The target is a bacterial fluoroacetyl-CoA-specific thioesterase-like domain-containing protein.

Target sequence: MLNTPKIQVNSSLTIQRKVTEEDTALNYGSGKLEKLFATPKLVALMIEVSVKLIDDKLPEGFITVGKMAEVVHEKPTILGQTVSIKVEVKRFDGNKILLDMVAFDEVGIIGRGTHERIIVNKKALLERANKRAEKLANKDF

Starting nanobody, numbered sequentially along the chain: EVQLVESGGGLVQAGGSLRLSCVASGIIVSTSFLAWYRQPPGNERDWVATIIGESTGYADSVKGRFTVSRDNAKNTLYLQMNSLEPEDTATYYCWDYQNGIWGQGTLVTVSS

In silico complex, binder last:
Amino acid sequence: MLNTPKIQVNSSLTIQRKVTEEDTALNYGSGKLEKLFATPKLVALMIEVSVKLIDDKLPEGFITVGKMAEVVHEKPTILGQTVSIKVEVKRFDGNKILLDMVAFDEVGIIGRGTHERIIVNKKALLERANKRAEKLANKDF
Amino acid sequence: EVQLVESGGGLVQAGGSLRLSCVASGIIVSTSFLAWYRQPPGNERDWVATIIGESTGYADSVKGRFTVSRDNAKNTLYLQMNSLEPEDTATYYCWDYQNGIWGQGTLVTVSS
Repeated sequence: MLNTPKIQVNSSLTIQRKVTEEDTALNYGSGKLEKLFATPKLVALMIEVSVKLIDDKLPEGFITVGKMAEVVHEKPTILGQTVSIKVEVKRFDGNKILLDMVAFDEVGIIGRGTHERIIVNKKALLERANKRAEKLANKDF
Repeated sequence: EVQLVESGGGLVQAGGSLRLSCVASGIIVSTSFLAWYRQPPGNERDWVATIIGESTGYADSVKGRFTVSRDNAKNTLYLQMNSLEPEDTATYYCWDYQNGIWGQGTLVTVSS
């Protein structure tokens, strides 16, 4: 069983992180709202937890990539608090995984969201990205 | 009910070829996340090859020699094994990541 990973609906992972100065709104968006946990960082942590839940279970050479994320940041969190991010697999169809995400601070729920990830071969993905970039090298004026 | 039934194993000389089949019921192979694993005698199961969507992946030990494919009309996953070596001797299993289901396995023996 440990050598045969399973990606099961309703499996979940919770990770905790302390809010530091680099996680605040001073470093994201307008740069005008220091000392508060930034929405872009909330989204980034939710995605990080999603990857940790899924990608370690994939065979060598396969990863997930983000397709969509919808996040509502409901409550502000002051610098120095601990946030908890819980991610759960809600649906697994073909190469698509839909995840539910909830975030808490030390007071309560601070945000919710959904996230869709796509299972891809890493080498093939990088080759496609390089082919797109090659179009720039072929432009002449 | 999900079932996976492997076949096509047997005794083959080194350098030879075999094609394994995994016939599925209760799932649709074309939209499933399926893999081939193998268990050499006295060892644990090792990943061999995976197909999902249009993407395939292979363990380094079989790259260039093995090809995973499927036939949607027959709801069947295949493993084409070429240039077989004695270390390819194992029971080969089909695995469904989504349902956590193994087939019964098919034995491949490669003689030197």

All structures and effects on binding described here are computed, not measured.

## Mutant 1

With F33Y+S55D+G100S in the nanobody, predicted binding is reduced, so the starting design remains the reference. There, F33 of CDR1 rests against a hydrophobic patch formed by target I7, L58, P59, F92 and I119, while S55 of CDR2 meets target F62. A hydroxyl or a charge may be costly against these nonpolar surfaces, but the mutant has no reliable pose to confirm this.

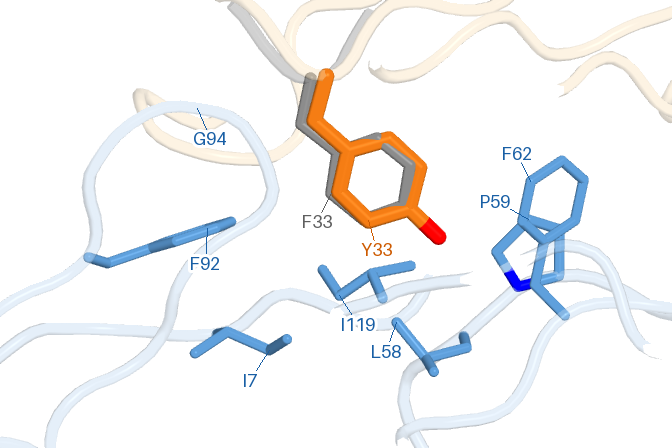
F33Y near target I7, L58, P59, F92 and I119, with the old side chain gray, the new one orange and target residues blue. Throughout, dashed lines are the polar contacts of just the one model drawn; the text goes by what most predictions agree on, which may be fewer bonds.

## Mutant 2

T56E+Y97S makes the modelled interface deteriorate sharply, leaving the binder's placement uncertain. In the reference, Y97 of CDR3 lies against target P5 and P59, and the T56 backbone hydrogen-bonds to target N121. Aromatic rings pack well on proline, so losing the ring is a plausible cause, although the added charge could contribute.

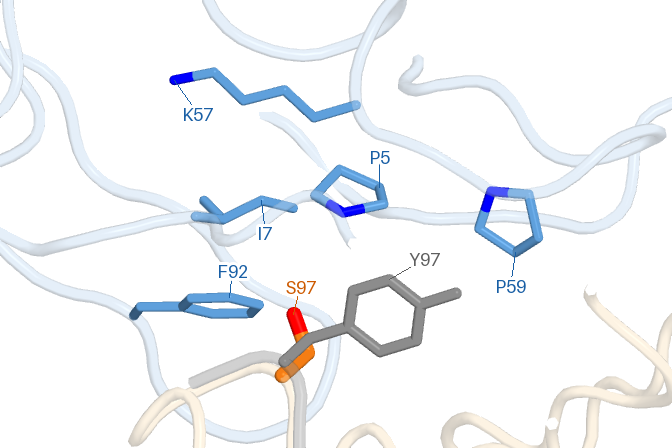
Y97S laid onto the reference pose, near target P5, I7 and P59.

## Mutant 3

For I52L+Q98N+G100S, predicted binding is greatly improved, and this mutant becomes the reference. L52 keeps target N95 and I119 but releases F62 and G94. The shorter amide at 98 shifts its hydrogen bond from the target backbone at F92 to that at G94, and S100 settles against target K6, which glycine only grazed.

Elsewhere, binder Y37 and W95 gain packing against target P5, W95 leaves target T4, and Y97 trades its backbone bond with target I7 for contact with F92. The gain cannot be assigned to any one replacement.

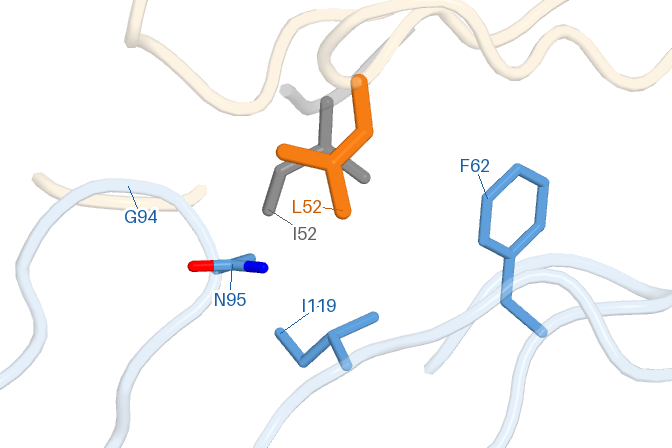
I52L among target F62, G94, N95 and I119.

## Mutant 4

L52H+Y97P strongly reduces predicted binding, and no dependable pose emerges. Proline removes the aromatic ring that covers target P59 and F92 and constrains the CDR3 backbone, while histidine brings polarity next to target I119. Either could be responsible.

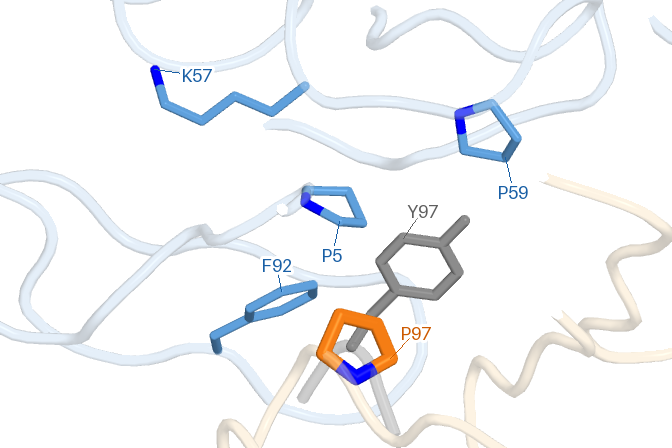
Y97P superimposed on the reference pose, near target P59 and F92.

## Mutant 5

Under T50L+W95I, the modelled interface deteriorates severely. In the reference, T50 fits against target P59 and F62, and W95 against target P5. Leucine may crowd the first site, and isoleucine lacks the broad indole face used at the second, but the mutant's geometry is too uncertain to tell.

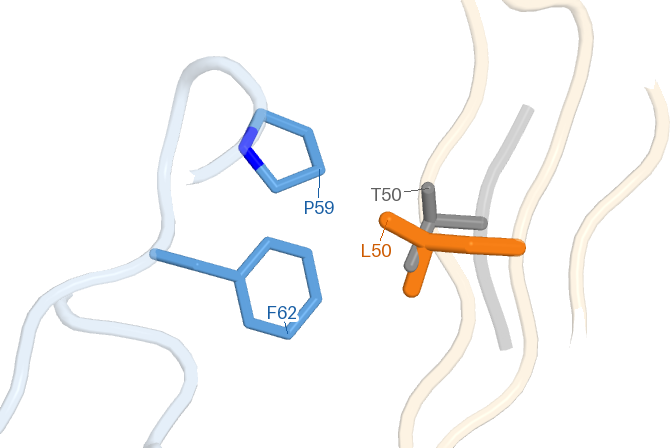
T50L beside target P59 and F62.

## Mutant 6

S55T+Y97F leaves predicted binding essentially unchanged, and the reference stands. F97 retains target P59 and F92 and adds P5, suggesting that the ring matters more than the tyrosine hydroxyl. T55 keeps target F62 and reaches N121, which loses its hydrogen bond to the binder's T56 backbone.

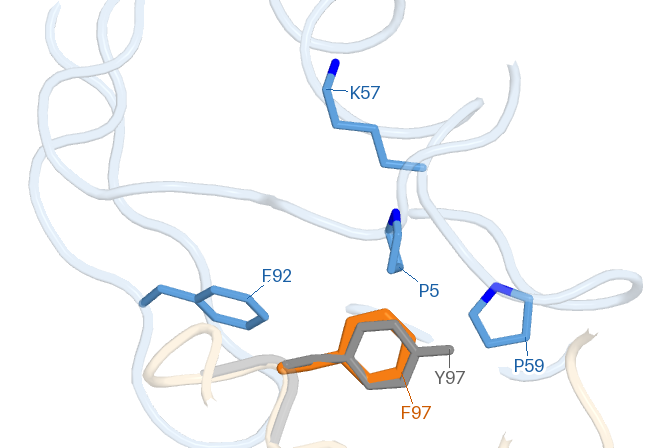
Y97F with target P5, P59 and F92.

## Mutant 7

With S55R+N98I, predicted binding is much reduced, and the complex has no trustworthy arrangement. Isoleucine cannot reproduce an amide's hydrogen bond to the target G94 backbone, and arginine puts a long, charged chain where serine meets target F62. Both are plausible penalties.

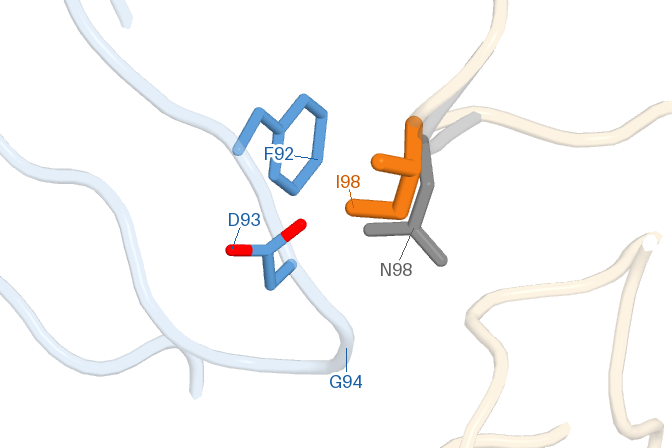
N98I placed on the reference pose, beside target F92, D93 and G94.

## Mutant 8

T31N+G53Y improves the modelled interface, and both replacements enter the reference. Y53 lies against target N95, where glycine made no steady contact, whereas residue 31 only skims target G94 before and after. The added ring is therefore the likelier contributor, though it is not tested alone. The gain comes despite loss of the T56 backbone bond to target N121.

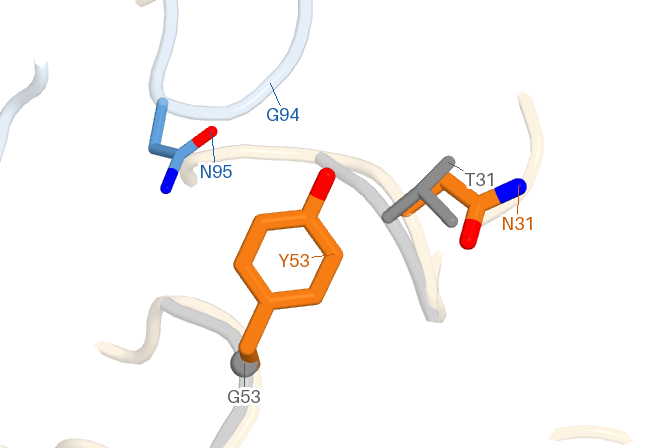
G53Y and T31N near target G94 and N95.

## Mutant 9

For Y53L+N98Q+S100A, the modelled interface deteriorates markedly. L53 still touches target N95, and A100 meets target K6 and Q8. Q98, however, rests on target F92 without the hydrogen bond to G94, suggesting that an extra methylene misplaces the amide.

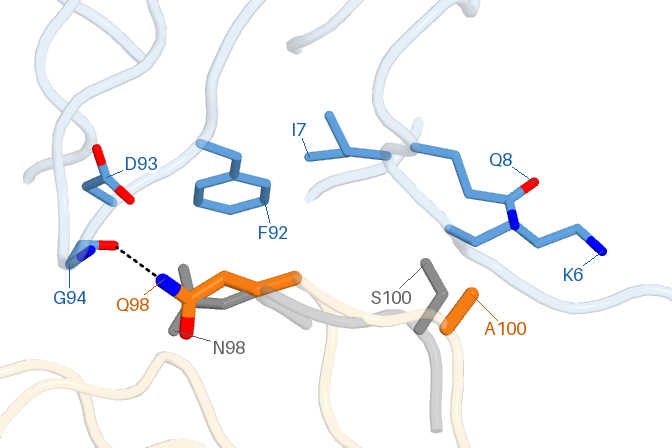
N98Q and S100A with target K6, Q8, F92 and G94.

## Mutant 10

Y53N+N98Q greatly reduces predicted binding. N53 scarcely reaches target N95, residue 98 again loses its bond to target G94, and F33 parts from target F92. New hydrogen bonds from binder E44 and T56 to target N3 and N121 do not compensate. Glutamine at 98 is again suspect, but both mutants also remove the ring at 53.

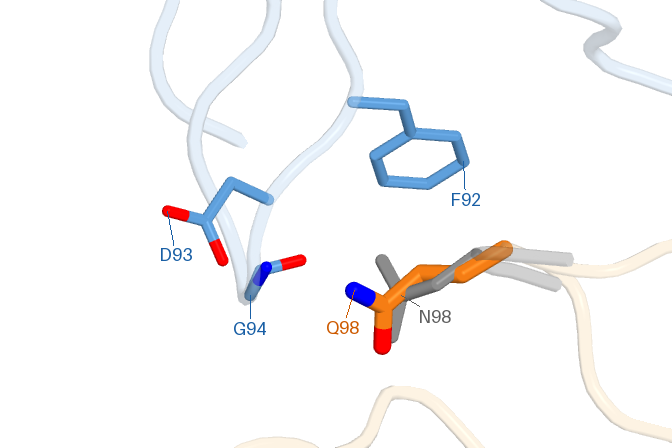
N98Q beside target F92, D93 and G94.

## Mutant 11

With S30R+F33M, predicted binding is improved, and the pair is carried into the reference. M33 holds target P59 and I119 but gives up L58 and F92, while binder N98 gains contact with F92. Flexible methionine may let its neighbors settle better. Residue 30 has no steady target contact in either form, so the contacts explain the gain only partly.

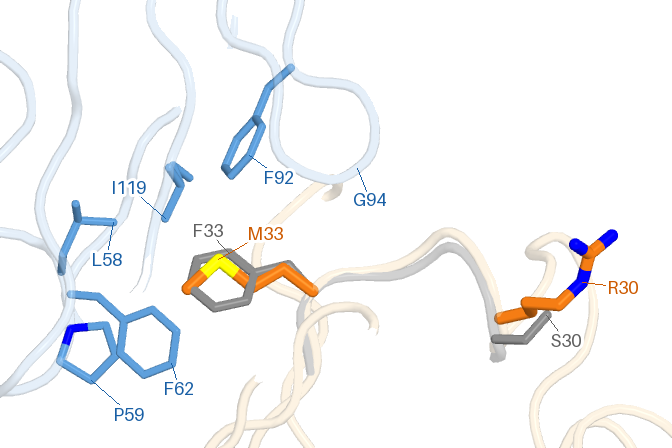
F33M and S30R, with target L58, P59, F92 and I119.

## Mutant 12

W95Q+N98L+S100A causes the modelled interface to deteriorate steeply, with no credible pose. The replacements remove the indole lying on target T4 and K6, the amide bonded to target G94, and the hydroxyl near K6. Their separate costs are unknown.

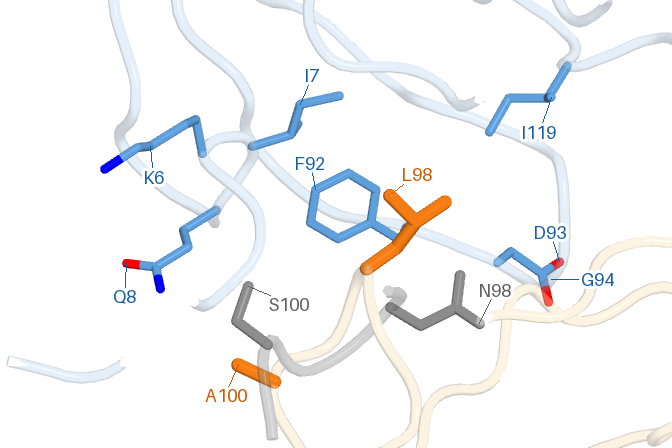
N98L and S100A near target K6, F92 and G94.

## Mutant 13

On introducing Y97H+N98D, predicted binding is heavily reduced and the binder cannot be placed reliably. Histidine offers target P59 and F92 a smaller, more polar ring. Aspartate keeps asparagine's shape but lacks its hydrogen-bond donor, which probably serves the backbone carbonyl of target G94.

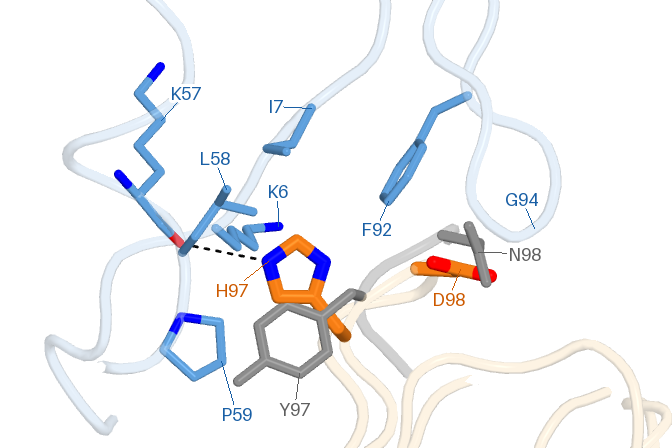
Y97H and N98D with target P59, F92 and G94.

## Mutant 14

With T56S+S100N, the modelled interface deteriorates greatly. N100 still meets target K6, S56 makes a backbone hydrogen bond to target N121, and binder S55 loses contact with target F62. These modest shifts do not account for so large a loss.

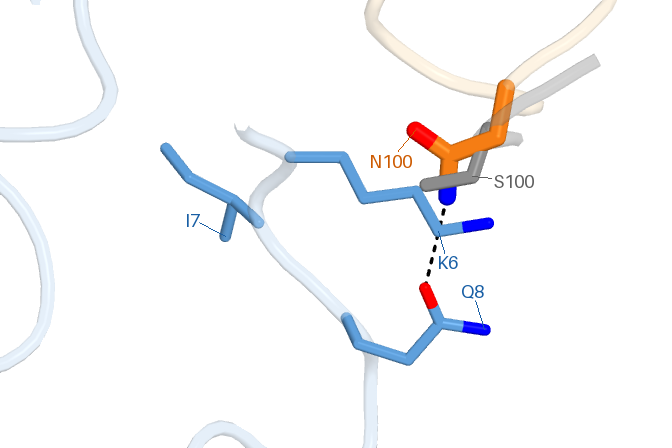
S100N beside target K6, I7 and Q8.

## Mutant 15

For L52V+Y53F+Y97W, predicted binding is about unchanged, and the reference is kept. F53 covers target G94 and N95 as tyrosine does, and W97 holds target P59 and F92 while adding P5. V52 exchanges target I119 for G94, and binder M33 and T50 leave target P59. Both rings appear tolerated, though gains and losses may cancel.

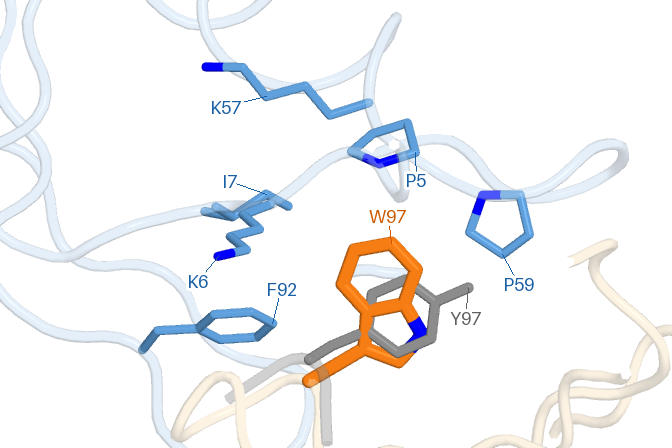
Y97W with target P5, P59 and F92.

## Mutant 16

M33F+Y53G+N98Q, which restores three starting residues, sharply reduces predicted binding and yields no well-defined pose. It removes the ring on target G94 and N95, lengthens the amide bonded to G94, and returns a rigid side chain to the site by target P59 and I119. The loss agrees with earlier mutants without separating the three effects.

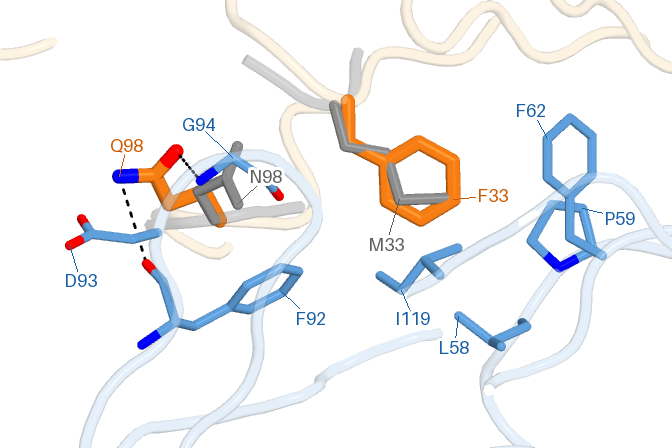
M33F and N98Q near target P59, F92, G94 and I119.

## What the predictions favor

The best design is mutant 11, carrying S30R+T31N+F33M+I52L+G53Y+Q98N+G100S. Its interface is modelled with confidence, and predicted binding is greatly improved over the start.

Final sequence: EVQLVESGGGLVQAGGSLRLSCVASGIIVRNSMLAWYRQPPGNERDWVATILYESTGYADSVKGRFTVSRDNAKNTLYLQMNSLEPEDTATYYCWDYNNSIWGQGTLVTVSS

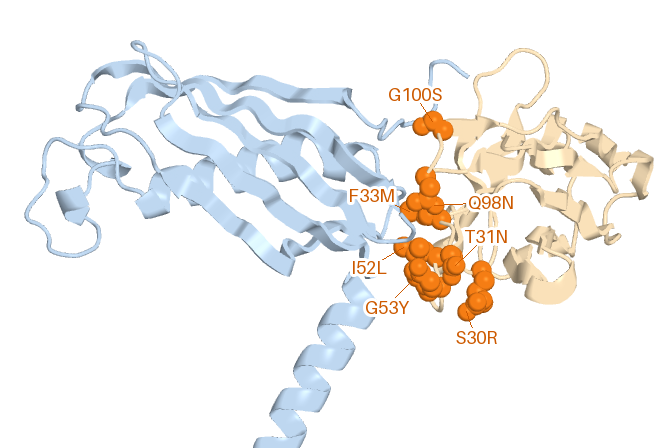
The final complex, with the target pale blue, the binder pale orange and side chains that differ from the start as orange spheres.

The predictions favor nonpolar cover for target P59, F92 and I119: methionine at binder position 33, an aliphatic residue such as leucine at 52, and tyrosine, phenylalanine or tryptophan at 97. The target's G94–N95 loop is best served by an aromatic ring at 53 and asparagine at 98, whose short amide bonds to its backbone. Binder W95 and the small S100 meet the target's N-terminal segment, compact T50 and S55 meet target F62, and framework residues Y37, E44, R45, W47 and W102 extend the interface.

The models disfavor mutants with small or strongly polar residues at 97, or that replace W95, N98 or the ring at 53 with the alternatives lacking their chemistry or fit. Bulkier residues at 50 or 100 and charge at 55 also accompany losses, and regaining the hydrogen bond to target N121 brings no evident reward. Because every mutant combines replacements, these preferences remain inferences about individual positions.